# Mutating a minibinder against a Natronomonas DUF3006 family protein

The target is a DUF3006 family protein from Natronomonas, possibly just one domain of it.

Target sequence: MTLLSGSAVAADAGDTAVVDQVGEEYALIFVEEGGQQEGRLVETTELPEEGRHANAVLREVDGEWTYDEAETERRYEAAQSRFDELSEDL

Starting binder: DIKAYIRAVAKFALEKSLEDYKFFKNALDDFYEKFKDEDDDALEEKLQIFLDKFIKYLEKESQ

Folding the sequences together gives this model.
Amino acid sequence: MTLLSGSAVAADAGDTAVVDQVGEEYALIFVEEGGQQEGRLVETTELPEEGRHANAVLREVDGEWTYDEAETERRYEAAQSRFDELSEDL
Amino acid sequence: DIKAYIRAVAKFALEKSLEDYKFFKNALDDFYEKFKDEDDDALEEKLQIFLDKFIKYLEKESQ
Repeated sequence: MTLLSGSAVAADAGDTAVVDQVGEEYALIFVEEGGQQEGRLVETTELPEEGRHANAVLREVDGEWTYDEAETERRYEAAQSRFDELSEDL
Repeated sequence: DIKAYIRAVAKFALEKSLEDYKFFKNALDDFYEKFKDEDDDALEEKLQIFLDKFIKYLEKESQ
């Protein structure tokens, strides 16, 4: 069985980054490496068009950043859930 | 002064991590949207409670 979901996740796990700010020429992203985060400036055109916004989650595949829509949505929902808990009794 | 308290919590969040700082900034925007219909006095009271809770959240993540 060649394309089972578990195999795809393990085989393609490269660095993950989160977009912080997107400028006209450069974007600031934070690469998550071994439980730490490293800020990097990259040319905006190096980012996939779908990931040219704050909080976009990017995955490194073969030296290129690709937009991870599912993880972006998952992290957004987790953050919203946390916010809801902090603001529930207000 | 509530603005000073906001700045202090932001500084504390940043000292924990860039992720906590970004979460705080986004959460503050969400707070103002959620309570946009409150009068100024009620808004400030809720904000103070929210900031107190946020500090406790940050403290639990530290260790």

All structures and binding changes here are computed predictions, and none has been checked by measurement.

## Step 1: p.Leu18Val/p.Phe35Leu/p.Phe54Trp

In the starting binder, our first incumbent, Leu18 and Phe35 of helix 2 rest on target Phe30 and Leu90 respectively. Binder Phe54 of helix 3 meets target Leu86.

With these mutations, the binder is expected to bind far less tightly. No reliable complex emerges. Smaller side chains at 18 and 35 may leave gaps, or tryptophan may crowd position 54, but the effects cannot be separated.

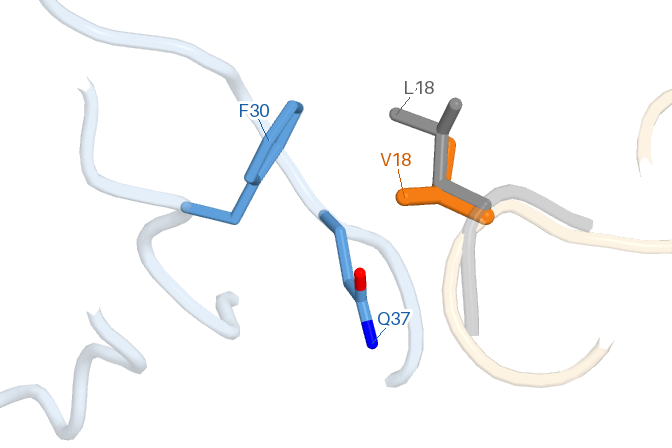
The p.Leu18Val mutation is overlaid on the incumbent's pose, with the old side chain gray, the new one orange, and target Phe30 and Gln37 blue. Dashes in these pictures mark polar contacts in a single prediction; some don't hold up in repeat predictions, and the text doesn't count them.

## Step 2: p.Ala27Ile/p.Phe35Tyr

On binder helix 2, Ala27 grazes target Phe83, and Phe35 lies against target Leu90.

LOG variant=p.Ala27Ile/p.Phe35Tyr predicted outcome: binder likely far looser than the incumbent.

The variant's placement is uncertain. A hydroxyl may be unwelcome beside the target leucine, although the bulkier isoleucine could also contribute.

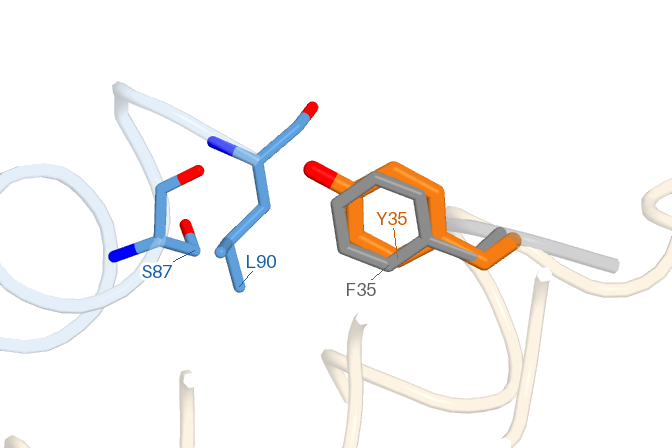
The p.Phe35Tyr mutation is overlaid on the incumbent's pose near target Ser87 and Leu90.

## Step 3: p.Leu18Ser/p.Phe23Glu/p.Lys53Arg

Binder Leu18 touches target Phe30, and binder Phe23, also on helix 2, covers target Ala79, Arg82 and Leu86. On helix 3, Lys53 leans on target Leu86 and hydrogen-bonds to its backbone.

Here the triple mutation raises predicted binding, and the variant becomes the incumbent. Ser18 still touches target Phe30 and adds a hydrogen bond to Gln37. Glu23 forms a salt bridge with target Arg82. Arg53 keeps the lysine's contacts and also reaches target Leu90 and the Glu88 backbone. Binder Glu19 gains a salt bridge to target Arg75. Better polar pairing plausibly outweighs the lost hydrophobic surface, though no single mutation can take the credit.

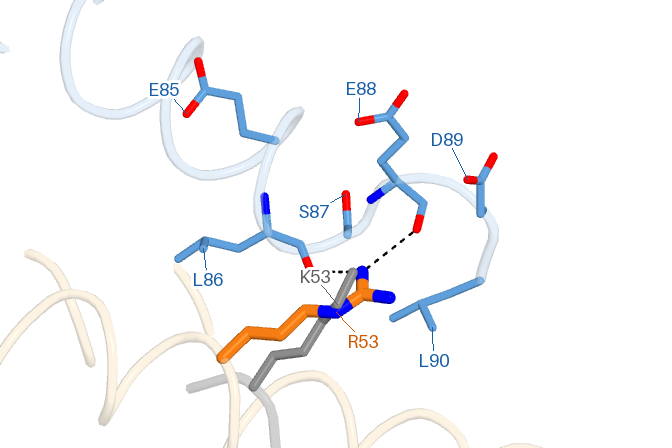
The p.Lys53Arg mutation is shown with target residues Glu85 through Leu90.

## Step 4: p.Phe35His/p.Phe50His

Binder Phe35 contacts target Leu90, while Phe50 on helix 3 sits against target Phe83, Leu86 and Ser87.

Carrying both histidines, the binder is predicted to be severely impaired relative to the incumbent. It has no dependable bound structure. Polar rings probably suit this largely hydrophobic end of the target poorly, but either could be responsible.

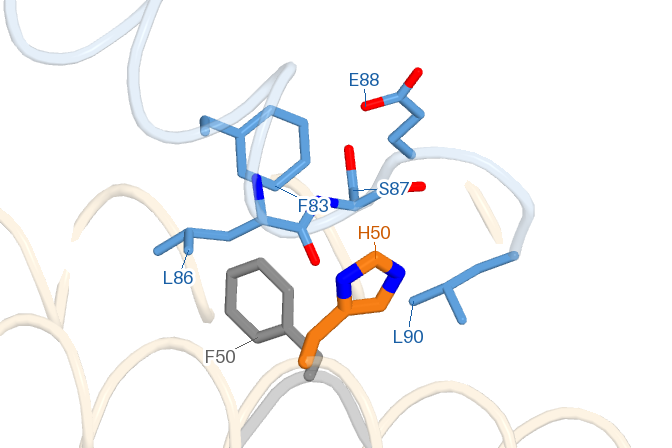
The p.Phe50His mutation is overlaid on the incumbent's pose near target Phe83, Leu86, Ser87 and Leu90.

## Step 5: p.Asn26Ile

Binder Asn26, midway along helix 2, only brushes target Asn55.

Here's my read on p.Asn26Ile: probably a loss in predicted affinity. Ile26 settles against target Tyr76. Elsewhere, binder Asp30 gains a hydrogen bond to target Gln80, and binder Arg53 trades contact with target Leu90 for a salt bridge to Asp89. These contacts do not readily explain the loss.

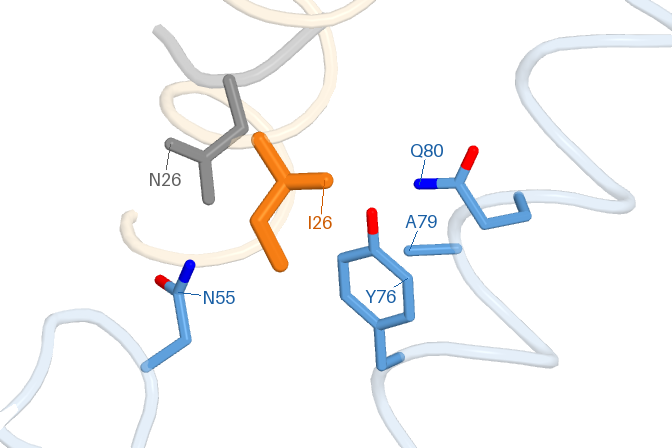
The p.Asn26Ile mutation is shown with target Asn55, Tyr76, Ala79 and Gln80.

## Step 6: p.Lys34Met/p.Phe35Leu/p.Arg53Ala

Binder Lys34 lies along target Phe83 and hydrogen-bonds to Ser87. Binder Phe35 and Arg53 both touch target Leu90, and the arginine also engages target Leu86 and the Glu88 backbone.

With these mutations, the binder is expected to bind much less tightly. No trustworthy pose is available. Methionine and alanine cannot donate the old side-chain hydrogen bonds, and leucine offers less surface than phenylalanine, so the hold on the target's C-terminal end probably weakens in several places.

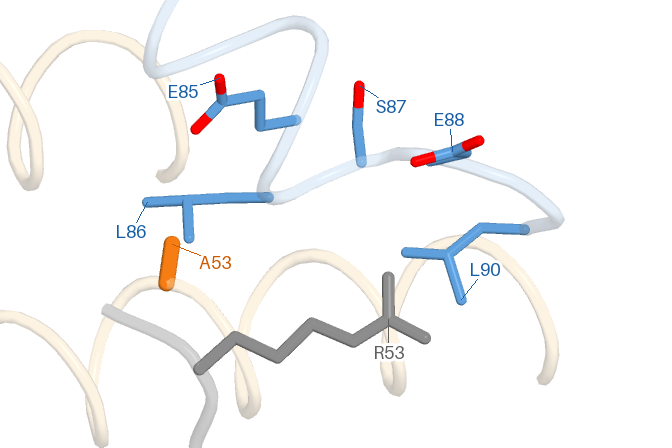
The p.Arg53Ala mutation is overlaid on the incumbent's pose near target Leu86, Glu88 and Leu90.

## Step 7: p.Phe35Asn

Only binder Phe35 changes, exchanging the ring beside target Leu90 for a small amide.

LOG variant=p.Phe35Asn predicted outcome: binder likely much looser than the incumbent.

The complex is again unreliable, and this time the effect belongs to position 35 alone. The ring may be needed to cover target Leu90, to support the binder's own fold, or both.

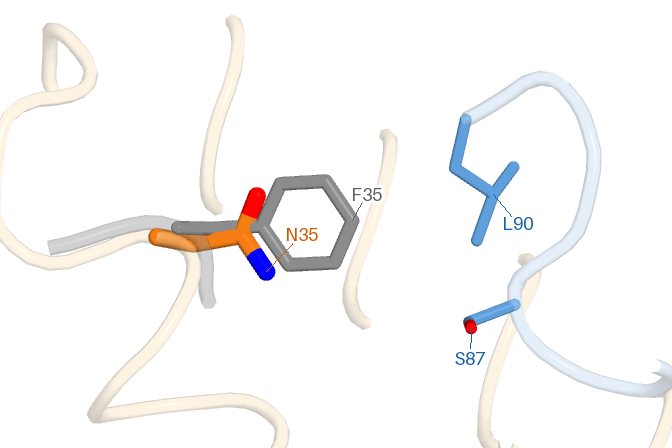
The p.Phe35Asn mutation is overlaid on the incumbent's pose near target Ser87 and Leu90.

## Step 8: p.Glu23Gln/p.Phe35Leu

Binder Glu23 touches target Ala79 and pairs with the charge of Arg82. Binder Phe35 rests on target Leu90.

Here p.Glu23Gln/p.Phe35Leu lowers computed binding. Gln23 stays against target Ala79 but loses the salt bridge, and Leu35 scarcely reaches target Leu90. Either change could account for the decline. Because this variant keeps a defined pose, Leu35 alone is unlikely to explain the larger loss in step 6.

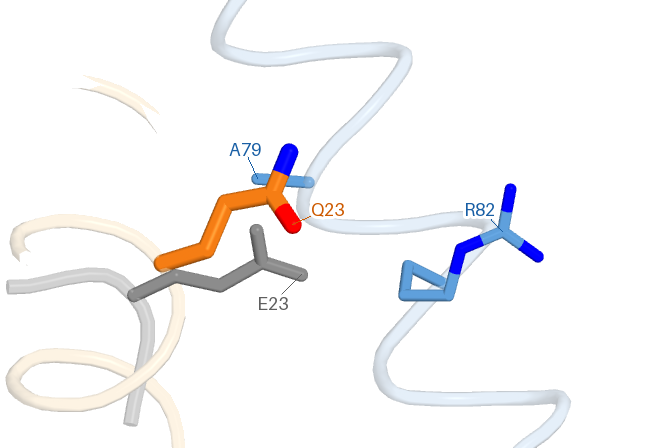
The p.Glu23Gln mutation is shown with target Ala79 and Arg82.

## Step 9: p.Phe31Trp

Binder Phe31 on helix 2 makes only glancing contact with target Phe83 and Leu90.

Carrying p.Phe31Trp, the binder is greatly impaired in modelled binding relative to the incumbent. It cannot be placed with confidence. Light contact with the target need not mean spare room: the larger indole may disturb packing between the binder's helices.

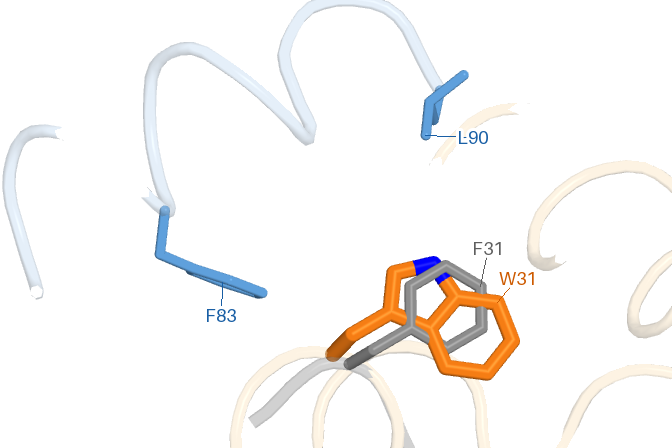
The p.Phe31Trp mutation is overlaid on the incumbent's pose near target Phe83 and Leu90.

## Step 10: p.Phe54Leu

Binder Phe54 presses against target Leu86 from helix 3.

My read on p.Phe54Leu is a probable loss in computed affinity. Leu54 still meets target Leu86, but binder Glu23 slips off target Ala79 and binder Arg53 off target Leu90, which binder Phe50 now touches. The ring at 54 may help set how the helices sit on the target.

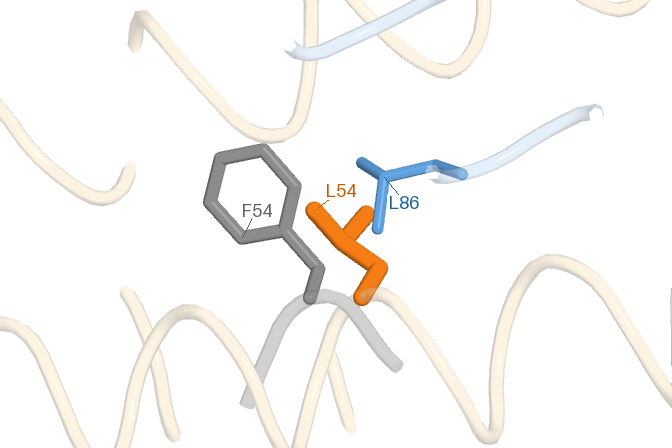
The p.Phe54Leu mutation is shown with target Leu86.

## Step 11: p.Phe50Leu

One turn earlier on helix 3, binder Phe50 contacts target Phe83, Leu86 and Ser87.

With p.Phe50Leu, the binder is expected to bind more tightly, and it becomes the incumbent. Of those partners, Leu50 retains only Leu86. Farther away, binder Leu14 gains contact with target Phe30 and Gln37, binder Ser18 hydrogen-bonds to target Glu32, and binder Glu19 no longer sits near that same negative charge. The smaller side chain may let the whole binder seat better. Similar distant shifts accompany the loss in step 8, however, so they are not a full explanation.

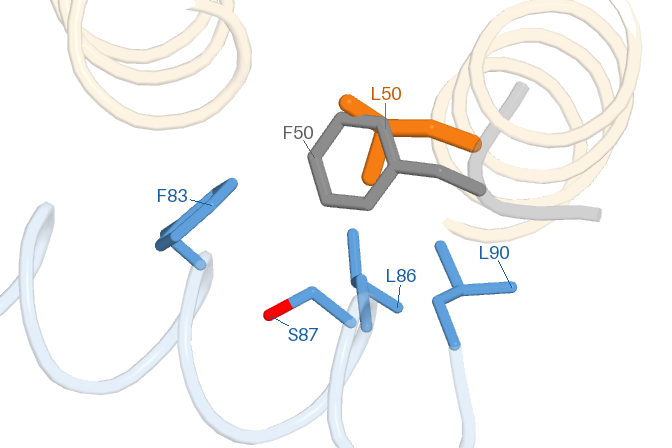
The p.Phe50Leu mutation is shown with target Phe83, Leu86, Ser87 and Leu90.

## Step 12: p.Lys22Ser/p.Asp30Met

On binder helix 2, Lys22 touches target Val18, forms a salt bridge with Asp20 and hydrogen-bonds to Asn55. Binder Asp30 lies against target Phe83.

LOG variant=p.Lys22Ser/p.Asp30Met predicted outcome: binder likely tighter than the incumbent.

Both mutations carry forward. Met30 spreads across target Tyr76, Ala79, Gln80 and Phe83, a mostly nonpolar surface that should suit methionine better than a carboxylate. Binder Ser22 and Ser18 now hydrogen-bond to target Arg75, which gives up its salt bridge with binder Glu19. The Ser18 backbone also bonds to target Glu32 and Arg75. The gain could come from the packing, the polar network, or both.

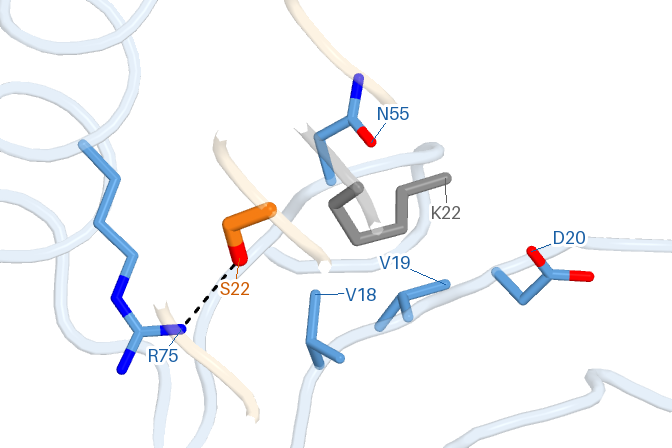
The p.Lys22Ser mutation is shown with target Val18, Asp20, Asn55 and Arg75.

## Step 13: p.Leu14Ile

Binder Leu14 on helix 1 nestles against target Phe30 and Gln37.

Here p.Leu14Ile sharply lowers predicted binding. Ile14 keeps target Gln37 but loses Phe30. The binder's Ser18 backbone releases target Glu32, and binder Tyr21 and Asn26 lose contact with target Val18 and Tyr76 respectively. The two side chains are equal in size, so shape is the likely cause: branching nearer the backbone may shorten the reach and shift neighboring contacts.

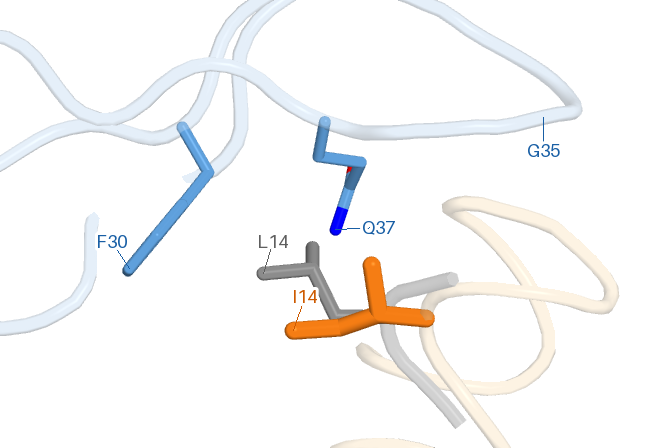
The p.Leu14Ile mutation is shown with target Phe30, Gly35 and Gln37.

## Step 14: p.Tyr21Glu/p.Asn26Leu/p.Arg53Leu

Binder Tyr21 on helix 2 covers target Val18 and Phe30 and hydrogen-bonds to Asp20. Binder Asn26 now hydrogen-bonds to target Asn55 and touches Tyr76 and Ala79. Binder Arg53 holds target Leu86 and pairs with Asp89.

Carrying these mutations, the binder is predicted to fall far below the incumbent in binding. No credible arrangement is found. Each replacement removes a hydrogen-bond donor, and Glu21 could also repel target Asp20, but their shares of the loss are unknown.

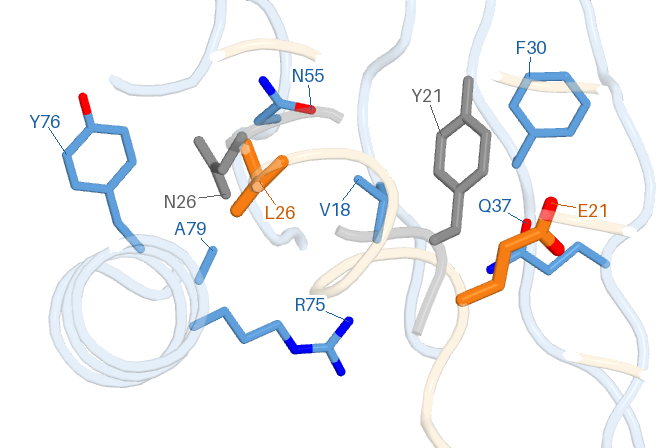
The p.Tyr21Glu/p.Asn26Leu mutations are shown with target Val18, Phe30, Asn55, Tyr76 and Ala79.

## Step 15: p.Tyr21Leu/p.Lys46Val/p.Ile49Met

Binder Tyr21 spans target Val18, Asp20 and Phe30. On helix 3, Lys46 hydrogen-bonds to the backbone of target Leu90, while binder Ile49 rests against that residue.

Here's my read on this combination: probably a large loss in predicted affinity. The bound geometry is too uncertain to interpret. Leu21 and Val46 cannot supply the old hydrogen bonds, which may loosen both ends of the interface. The role of Met49 is unresolved.

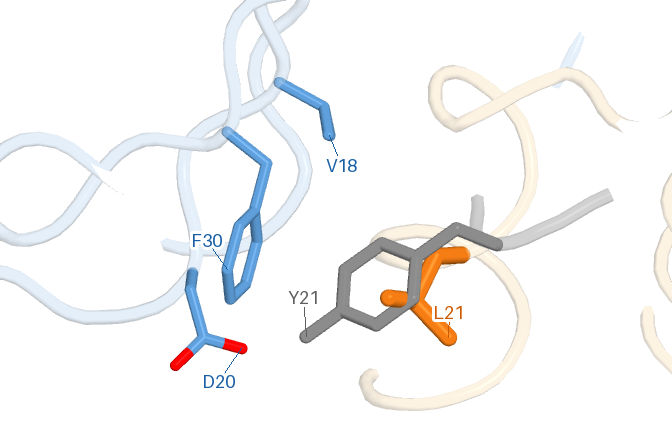
The p.Tyr21Leu mutation is overlaid on the incumbent's pose near target Val18, Asp20 and Phe30.

## Step 16: p.Asn26Ile

The mutation from step 5 returns in a different setting, with binder Asn26 hydrogen-bonded to target Asn55 and touching target Tyr76 and Ala79.

With p.Asn26Ile, the binder is expected to bind far less tightly. Ile26 contacts target Asn55, Arg75, Tyr76 and Ala79, but the hydrogen bond is gone. Binder Ser18 also loses its backbone bonds to target Glu32 and Arg75, and binder Tyr21 leaves target Val18. The penalty may exceed that of step 5 because the amide now belongs to a polar network.

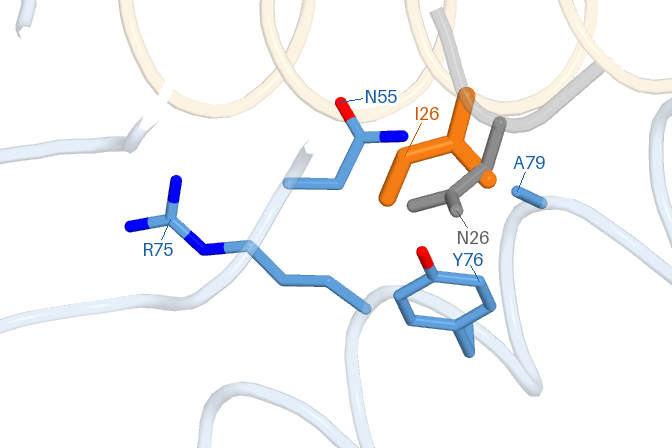
The p.Asn26Ile mutation is shown with target Asn55, Arg75, Tyr76 and Ala79.

## Step 17: p.Asn26Ile/p.Ala27Ile

Binder Asn26 again starts against target Asn55, Tyr76 and Ala79, and binder Ala27 sits on target Phe83.

LOG variant=p.Asn26Ile/p.Ala27Ile predicted outcome: binder likely far looser than the incumbent.

Ile27 reaches target Ala79 and Arg82 as well as Phe83. Ile26 lacks the hydrogen bond to target Asn55, however, and binder Ser18 loses its hydrogen bonds to target Glu32 and its backbone bond to Arg75. Added packing apparently cannot make up for those polar contacts.

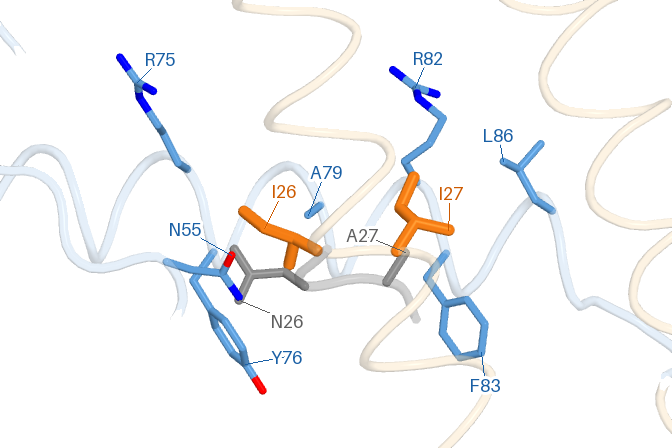
The p.Asn26Ile/p.Ala27Ile mutations are shown with target Asn55, Arg75, Ala79, Arg82 and Phe83.

## What this target wants from a binder

The best design is the incumbent from step 12. It carries p.Leu18Ser/p.Lys22Ser/p.Phe23Glu/p.Asp30Met/p.Phe50Leu/p.Lys53Arg and is predicted to bind far better than the start.

Final binder: DIKAYIRAVAKFALEKSSEDYSEFKNALDMFYEKFKDEDDDALEEKLQILLDRFIKYLEKESQ

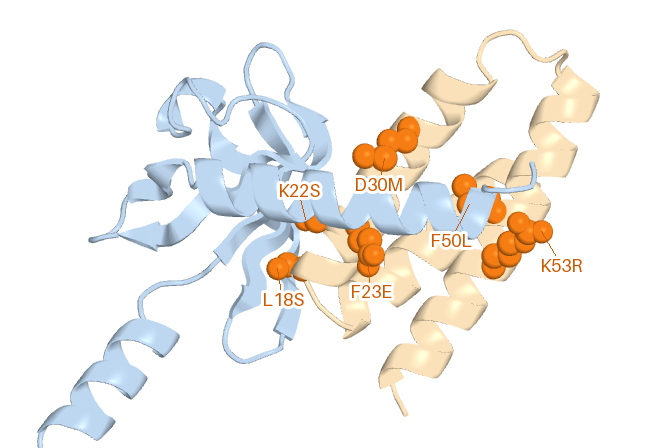
The final complex is shown with the target pale blue, the binder pale orange, and side chains that differ from the start as orange spheres.

The predictions favor hydrophobic cover for target Phe83, Leu86 and Leu90, supplied by binder Met30, Phe31, Phe35, Ile49, Leu50 and Phe54. The preferred size depends on the position: leucine beats phenylalanine at 50, and the reverse holds at 54. At the other end, binder Leu14 and Tyr21 cover target Phe30.

Around these patches, the favored design provides matched polar partners: Ser18 and Ser22 for target Arg75, Asn26 for target Asn55, Glu23 for target Arg82, and Arg53 for target Asp89 and the Leu86 backbone. The serines, Glu23, Met30 and Arg53 all arrive in combinations, so their individual value is less certain.

The predictions argue against isoleucine at binder position 14 or 26, tryptophan at 31, and replacing Phe35, especially with a small polar residue. They also disfavor extra hydrophobic contact that comes at the cost of the hydrogen bonds along helix 2.